User: The target is a thioredoxin family protein from Micromonospora.

Target sequence: MVQTRKRRAPARPAHGRAQGFDAERPAAEERTSVIEVWYFDGCPSHEVFMPHLRALLDAAGVDERIHERAVETDVDAQAHRFLGSPTLRIDGVDIDPTAGQRTDYGLQCRLYPAPDGVRGTPPDEWILAALQRRGSALAAD

Starting minibinder sequence: PPSIEELFEEVEERLEKFPPEDREDAEEQFEVLAKHYRFNIKRNGRLSEYSKEIIREFLEELLEELQ

Here is the predicted structure of the unmutated complex.
Amino acid sequence: MVQTRKRRAPARPAHGRAQGFDAERPAAEERTSVIEVWYFDGCPSHEVFMPHLRALLDAAGVDERIHERAVETDVDAQAHRFLGSPTLRIDGVDIDPTAGQRTDYGLQCRLYPAPDGVRGTPPDEWILAALQRRGSALAAD
Amino acid sequence: PPSIEELFEEVEERLEKFPPEDREDAEEQFEVLAKHYRFNIKRNGRLSEYSKEIIREFLEELLEELQ
Repeated sequence: MVQTRKRRAPARPAHGRAQGFDAERPAAEERTSVIEVWYFDGCPSHEVFMPHLRALLDAAGVDERIHERAVETDVDAQAHRFLGSPTLRIDGVDIDPTAGQRTDYGLQCRLYPAPDGVRGTPPDEWILAALQRRGSALAAD
Repeated sequence: PPSIEELFEEVEERLEKFPPEDREDAEEQFEVLAKHYRFNIKRNGRLSEYSKEIIREFLEELLEELQ
């Protein structure tokens, strides 16, 4: 073996076993445009948020599908870093720019504190700002 | 300092006495906080520390608005 000091770490895993978390299978999605709403079944805020998000996306000229992902257990909530229902991720990024500072994952409802009050769903202005940043990133090439 | 339950009771009491034409926004805010509280207590038996901080902050803000 030629001397690579590091020895090319074996990439990985034996096939067929590592099914612990969903995030491993669809790795190709990291760079594609994707809009995800994570929720738990029966969350009233999720139910009212879905048609509202559709309307905001349509008004912004974004006709992509919204991918809904159900969180069923506290183990799943930890695995997916689920802060509560509904969670909106645009291209994998939480709509709340401070979400990365939190670790209170759980099968729970989520509060969205905004300057003009608290809500049970992501504020419109956060969504619109995220869509603008997304458009700017695409245009900057 | 009052408990979160005491704050909910106090805000609810002030809302009932506040002029109806001036309380719609405060009622909406109260409803968001109360639904979150009741749902998570019923399902999980407790609230996260983050939720407690947010709920306390906004209930105290409502008390200031409701005089």

Model: Every structure and outcome here comes from a computed prediction of the interface, not from measurement.

User: What do the binder changes Val32 to Ala, His36 to Tyr and Phe58 to Trp together do to complex formation?

Model: Complex formation is predicted to be strongly disfavoured. Ala32 gives up valine's packing against target Val118 and Arg119. Tyr36 gains a hydrogen bond to target Ser45 but loses Arg110, and Trp58 trades target Pro113 for Asp116. The binder shifts, and its Gln29 loses a hydrogen bond to the backbone of target Val118. No single change can be blamed, and the starting design remains the running best.

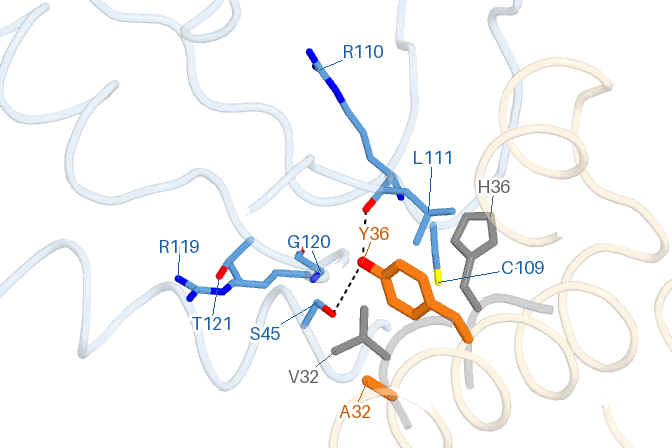
His36 to Tyr and Val32 to Ala, with old side chains gray, new ones orange and target residues, including Ser45, Arg110 and Arg119, blue. The close-ups each come from a single predicted structure, whose polar contacts are dashed; the discussion ignores those that don't recur across predictions.

User: Does Ser48 to Pro weaken or strengthen the association?

Model: It is predicted to do neither, so it is not kept. This binder loop residue exchanges a hydrogen bond to target Asp104 for packing against Gln108, and the two may roughly cancel.

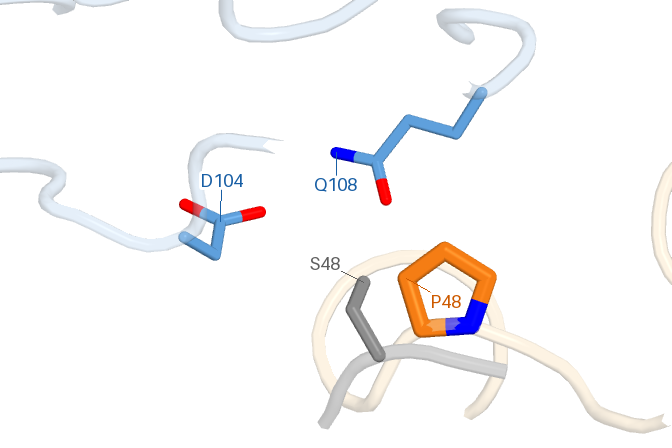
Ser48 to Pro, with target Asp104 and Gln108.

User: True or false: combining His36 to Leu, Ile54 to Val and Phe58 to Ala makes a weaker binder.

Model: False, it is predicted to bind more strongly and becomes the running best. On helix 2, Leu36 keeps histidine's contact with target Leu111 and exchanges Cys109 and Arg110 for Gly120. On helix 3, Val54 keeps target Leu111 and trades Pro113 for Val118, while Ala58 only grazes Val118, where the ring also covered Pro113 and Gly117.

Binder Ser51, Asn44 and Ser48 gain packing against target Leu111, Gln108 and Asp104 respectively, though binder Val32 loses its contacts. Smaller nonpolar side chains may let the helices settle better, but the credit belongs to the three changes jointly.

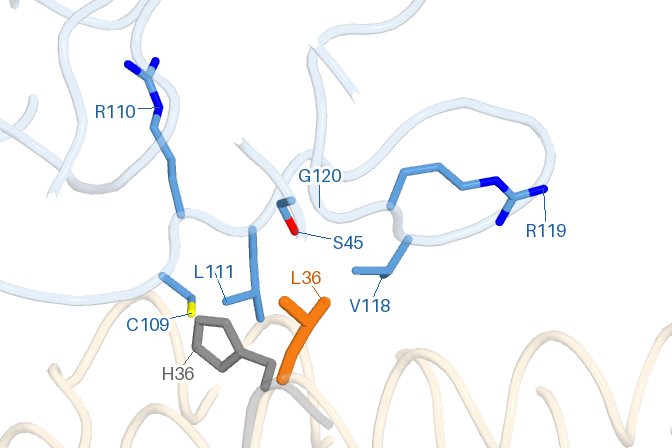
His36 to Leu, with target residues including Cys109, Arg110, Leu111 and Gly120.

User: Would Leu36 to Tyr bind any differently from the running best?

Model: Yes, more weakly in the prediction, so Leu36 stays. Tyrosine still meets target Leu111 but touches Cys109 instead of Gly120, and binder Asn44 and Ser51 lose their new packing. The larger ring may hold the neighbouring residues off the target.

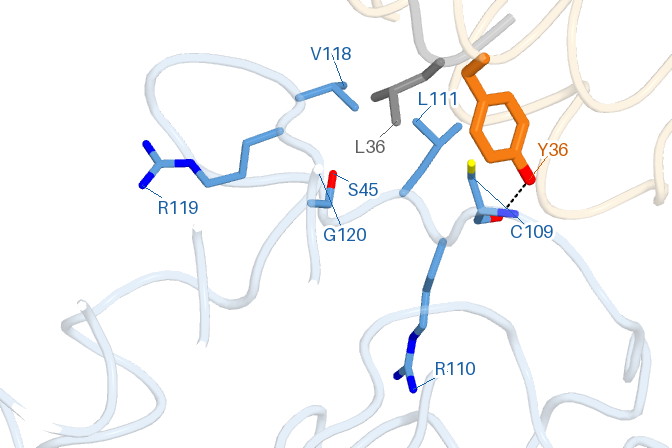
Leu36 to Tyr, with target residues including Cys109, Leu111 and Gly120.

User: Is the candidate with Phe39 to Lys, Asn44 to Leu and Ser51 to Met an improvement?

Model: No, it is a predicted regression. On helix 2, Lys39 only brushes target Pro44 and Cys109, where phenylalanine rested. Leu44 still touches target Gln108, but its side chain cannot hydrogen bond to the Leu107 backbone. Met51 adds target Gln108 to its Leu111 contact, apparently too little to compensate, though the individual effects cannot be separated.

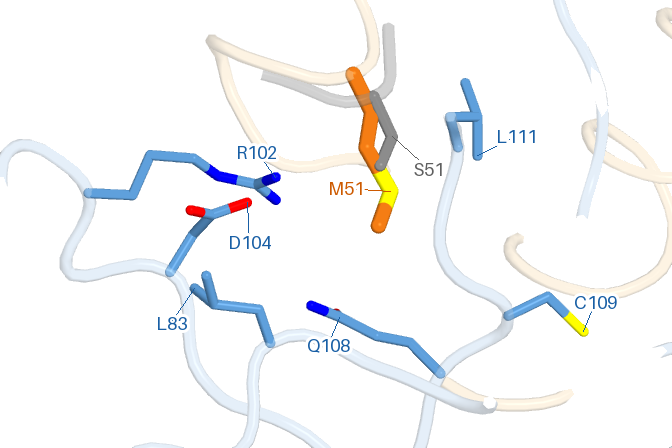
Ser51 to Met, with target residues including Gln108 and Leu111.

User: So if I introduce Leu36 to Arg, Arg43 to Lys and Tyr50 to Ile, does binding go down?

Model: Yes, predicted binding drops sharply. In the running best, Leu36 meets target Leu111 and Gly120, Arg43 meets target Phe40, and Tyr50 meets target Arg102 and Asp104. This candidate cannot be placed reliably on the target, so its new contacts are unknown. A charge pressed against nonpolar Leu111 and the loss of the tyrosine ring are both plausible causes.

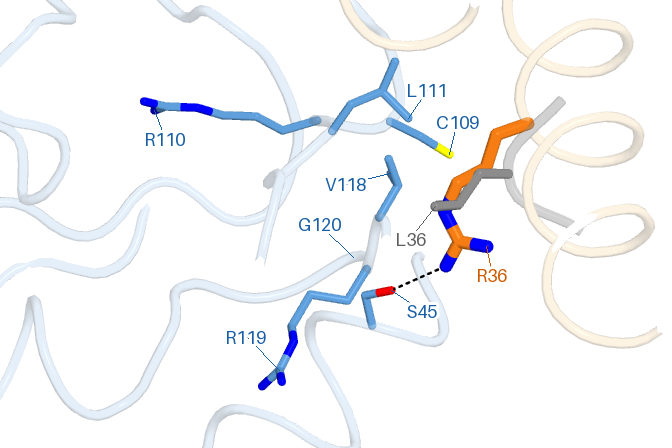
Leu36 to Arg, with target residues including Leu111 and Gly120.

User: What outcome do you predict for Leu33 to Trp?

Model: Complex formation is predicted to be strongly disfavoured. Trp33 keeps leucine's packing against target Val118 and adds a hydrogen bond to its backbone. However, binder Gln29, one turn away on helix 2, loses its own bond to that backbone and its packing against target Gly117 and Val118. The bulky indole seems to displace a useful neighbour.

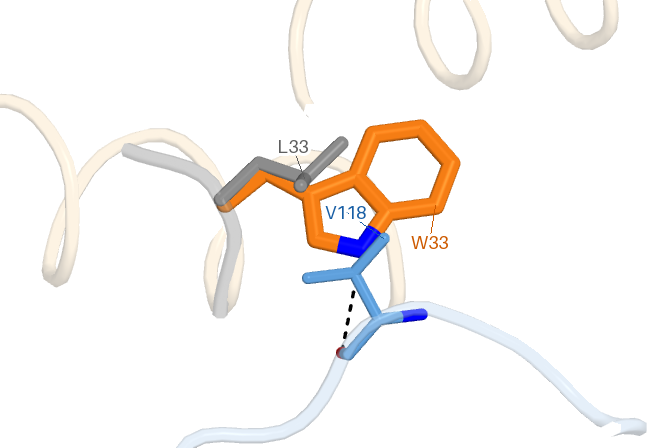
Leu33 to Trp, with target Val118.

User: Do Leu36 to Tyr, Phe39 to Met and Asn44 to Tyr together weaken or strengthen the association?

Model: They greatly weaken the modelled association. Tyr36 adds contact with target Cys109 and a hydrogen bond to Ser45, but Met39 loses target Pro44, and Tyr44 lies against target Leu107 without asparagine's backbone bond. Binder Ser51 also leaves target Leu111. Tyr36 alone costs less, which suggests that the other two changes, singly or together, add to the damage.

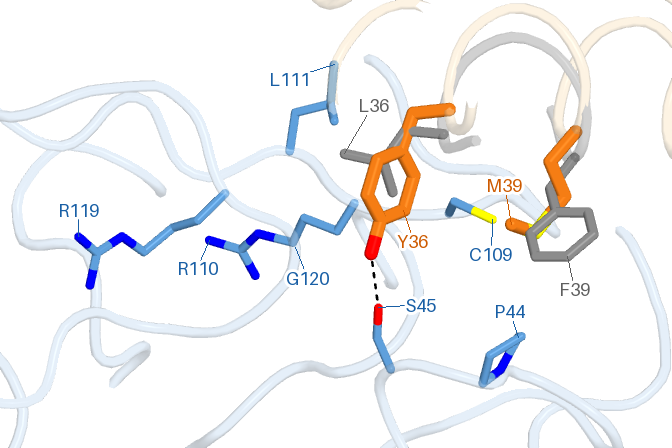
Leu36 to Tyr and Phe39 to Met, with target residues including Pro44, Ser45, Cys109 and Leu111.

User: True or false: Glu27 to Ala makes a weaker binder.

Model: False; its predicted binding barely shifts, and the running best stands. Neither side chain at this helix 2 position makes lasting contact with the target.

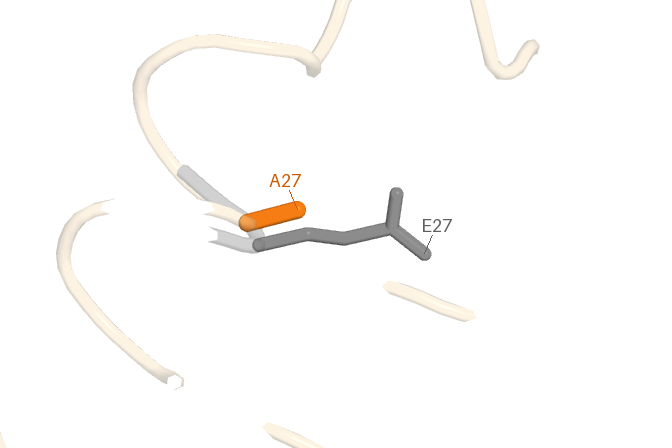
Glu27 to Ala, with no target residue close enough to draw.

User: Would Lys52 to Glu bind any differently from the running best?

Model: Yes, it is expected to bind more strongly, and the change is carried forward. Neither residue at this helix 3 position steadily touches the target. Elsewhere, binder Arg43 gains packing against target Leu107, while binder Asn44 loses target Gln108. The charge reversal might suit the target's arginine-bearing surface at a distance, but direct contacts do not explain the gain.

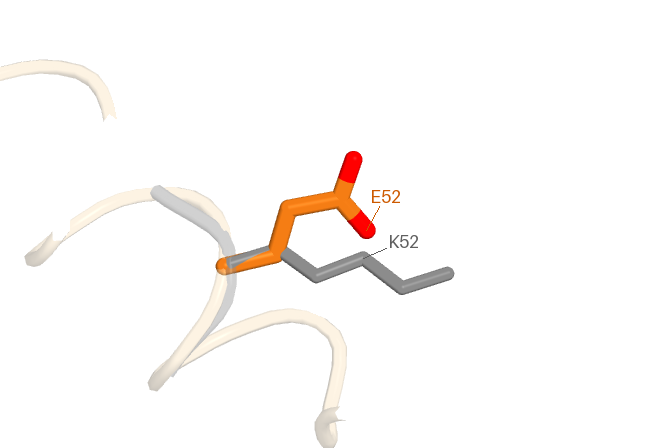
Lys52 to Glu, with no target residue close enough to draw.

User: Does Ser51 to Gln improve binding?

Model: No, the prediction is a regression. Gln51 keeps serine's contact with target Leu111 and adds a hydrogen bond to the Cys109 backbone. Yet binder Ser48 loses both its bond and its packing with target Asp104, and binder Gln29 loses packing against target Val118. Accommodating the longer side chain may cost more than the new bond returns.

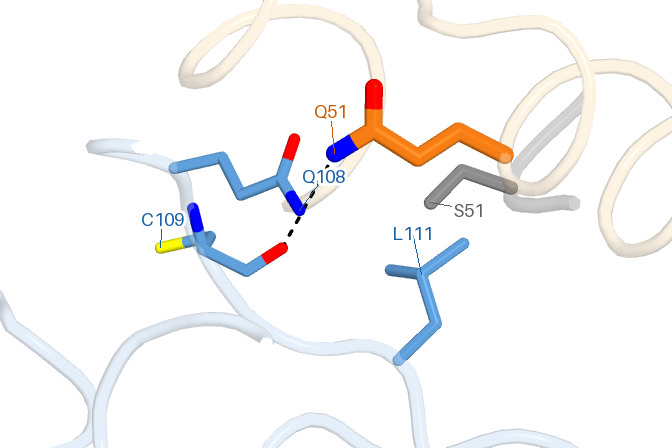
Ser51 to Gln, with target Gln108, Cys109 and Leu111.

User: So if I introduce Tyr50 to Leu, does binding go down?

Model: Yes, computed binding falls steeply. Tyr50, on helix 3, spans target Arg102 and Asp104, whereas leucine reaches only Arg102, and binder Ser51 comes away from target Leu111. A broad ring with a polar tip probably suits this charged pair better than a branched aliphatic group.

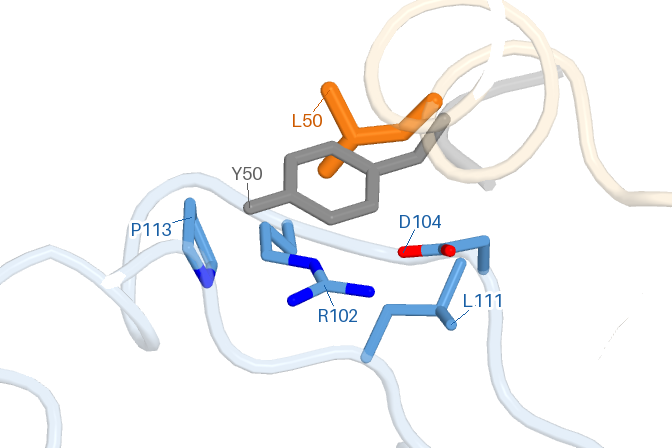
Tyr50 to Leu, with target Arg102, Asp104, Leu111 and Pro113.

User: What does Glu9 to Ala do to complex formation?

Model: It is predicted to leave complex formation essentially unaffected, and it is not kept. Position 9 lies on binder helix 1 and has no stable target contact with either side chain.

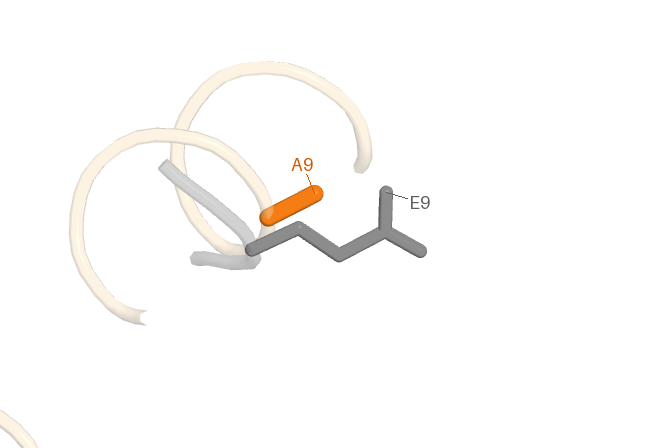
Glu9 to Ala, with no target residue close enough to draw.

User: Does Tyr50 to Glu weaken or strengthen the association?

Model: It weakens the predicted association severely. Glu50 still touches target Arg102 and Asp104, but binder Ser51 again loses target Leu111. Any attraction to the arginine may be offset by the aspartate's like charge. Taken with the leucine result, this suggests that the tyrosine ring matters more than simply reaching both residues.

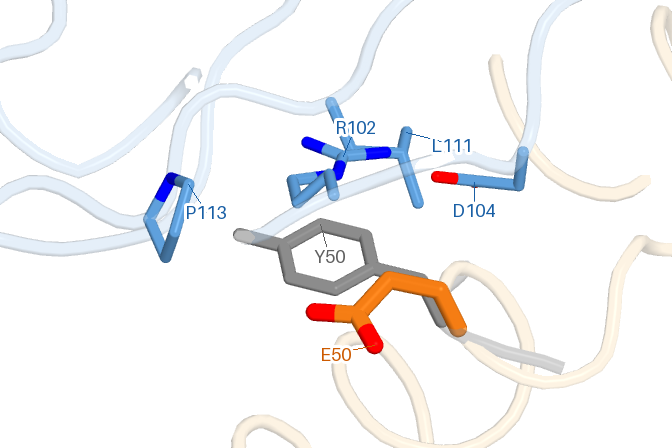
Tyr50 to Glu, with target Arg102, Asp104, Leu111 and Pro113.

User: True or false: Ile55 to Trp makes a weaker binder.

Model: True, it is predicted to be much weaker. Both side chains reach target Leu111 from helix 3, but with tryptophan, binder Ser51 no longer does. The large ring probably crowds a spot shared by several binder residues.

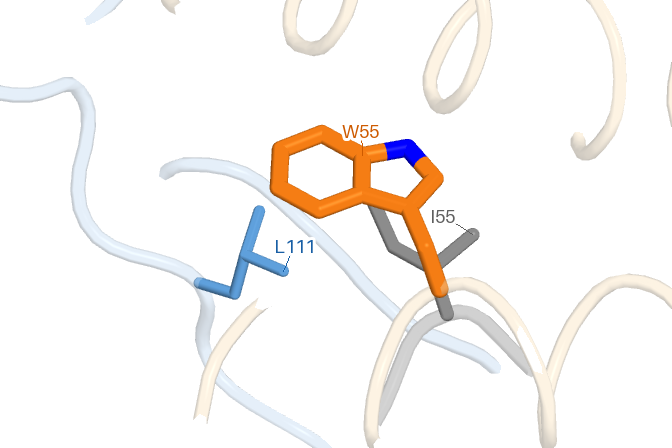
Ile55 to Trp, with target Leu111.

User: Would Asn44 to Asp bind any differently from the running best?

Model: Yes, it is modelled as binding more weakly. Aspartate lacks asparagine's hydrogen bond donor, and the bond to the backbone of target Leu107 disappears. Its negative charge also sits near target Asp74, which likely repels it, and binder Ser51 loses target Leu111.

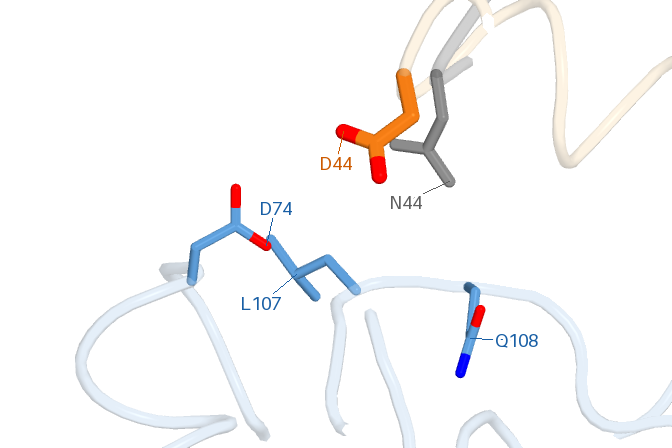
Asn44 to Asp, with target Asp74, Leu107 and Gln108.

User: Which design is best overall?

Model: The best carries His36 to Leu, Lys52 to Glu, Ile54 to Val and Phe58 to Ala. It is predicted to bind better than the starting design, with a confidently modelled interface.

Final sequence: PPSIEELFEEVEERLEKFPPEDREDAEEQFEVLAKLYRFNIKRNGRLSEYSEEVIREALEELLEELQ

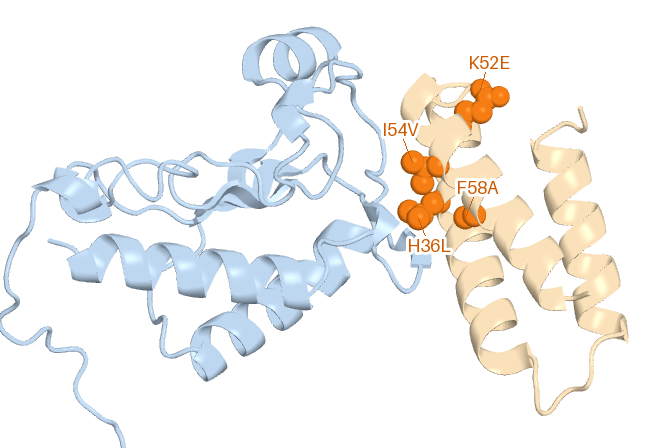
The final complex, with the target pale blue, the binder pale orange and side chains that differ from the start as orange spheres.

User: What does this target want from a binder?

Model: The predictions favour two helices presenting modestly sized side chains around target Leu111: nonpolar Leu36, Val54 and Ile55, plus small Ser51. Aromatic residues flank them, with binder Tyr50 against target Arg102 and Asp104, and binder Phe39 against target Phe40, Pro44 and Cys109, although Phe39 is never changed alone.

The target's exposed backbone takes polar partners in the final model: binder Gln29 bonds to Val118, Asn40 to Cys109, and Arg43 and Asn44 to Leu107. Binder Leu33 covers target Val118 while leaving room for Gln29. Away from direct contact, glutamate is favoured over lysine at binder position 52.

The predictions argue against bulky rings at binder positions 33, 36 and 55, a longer side chain at 51, a negative charge at 44, and trading Tyr50 for an aliphatic or acidic residue. They also disfavour adding a hydrogen bond at the expense of neighbouring contacts.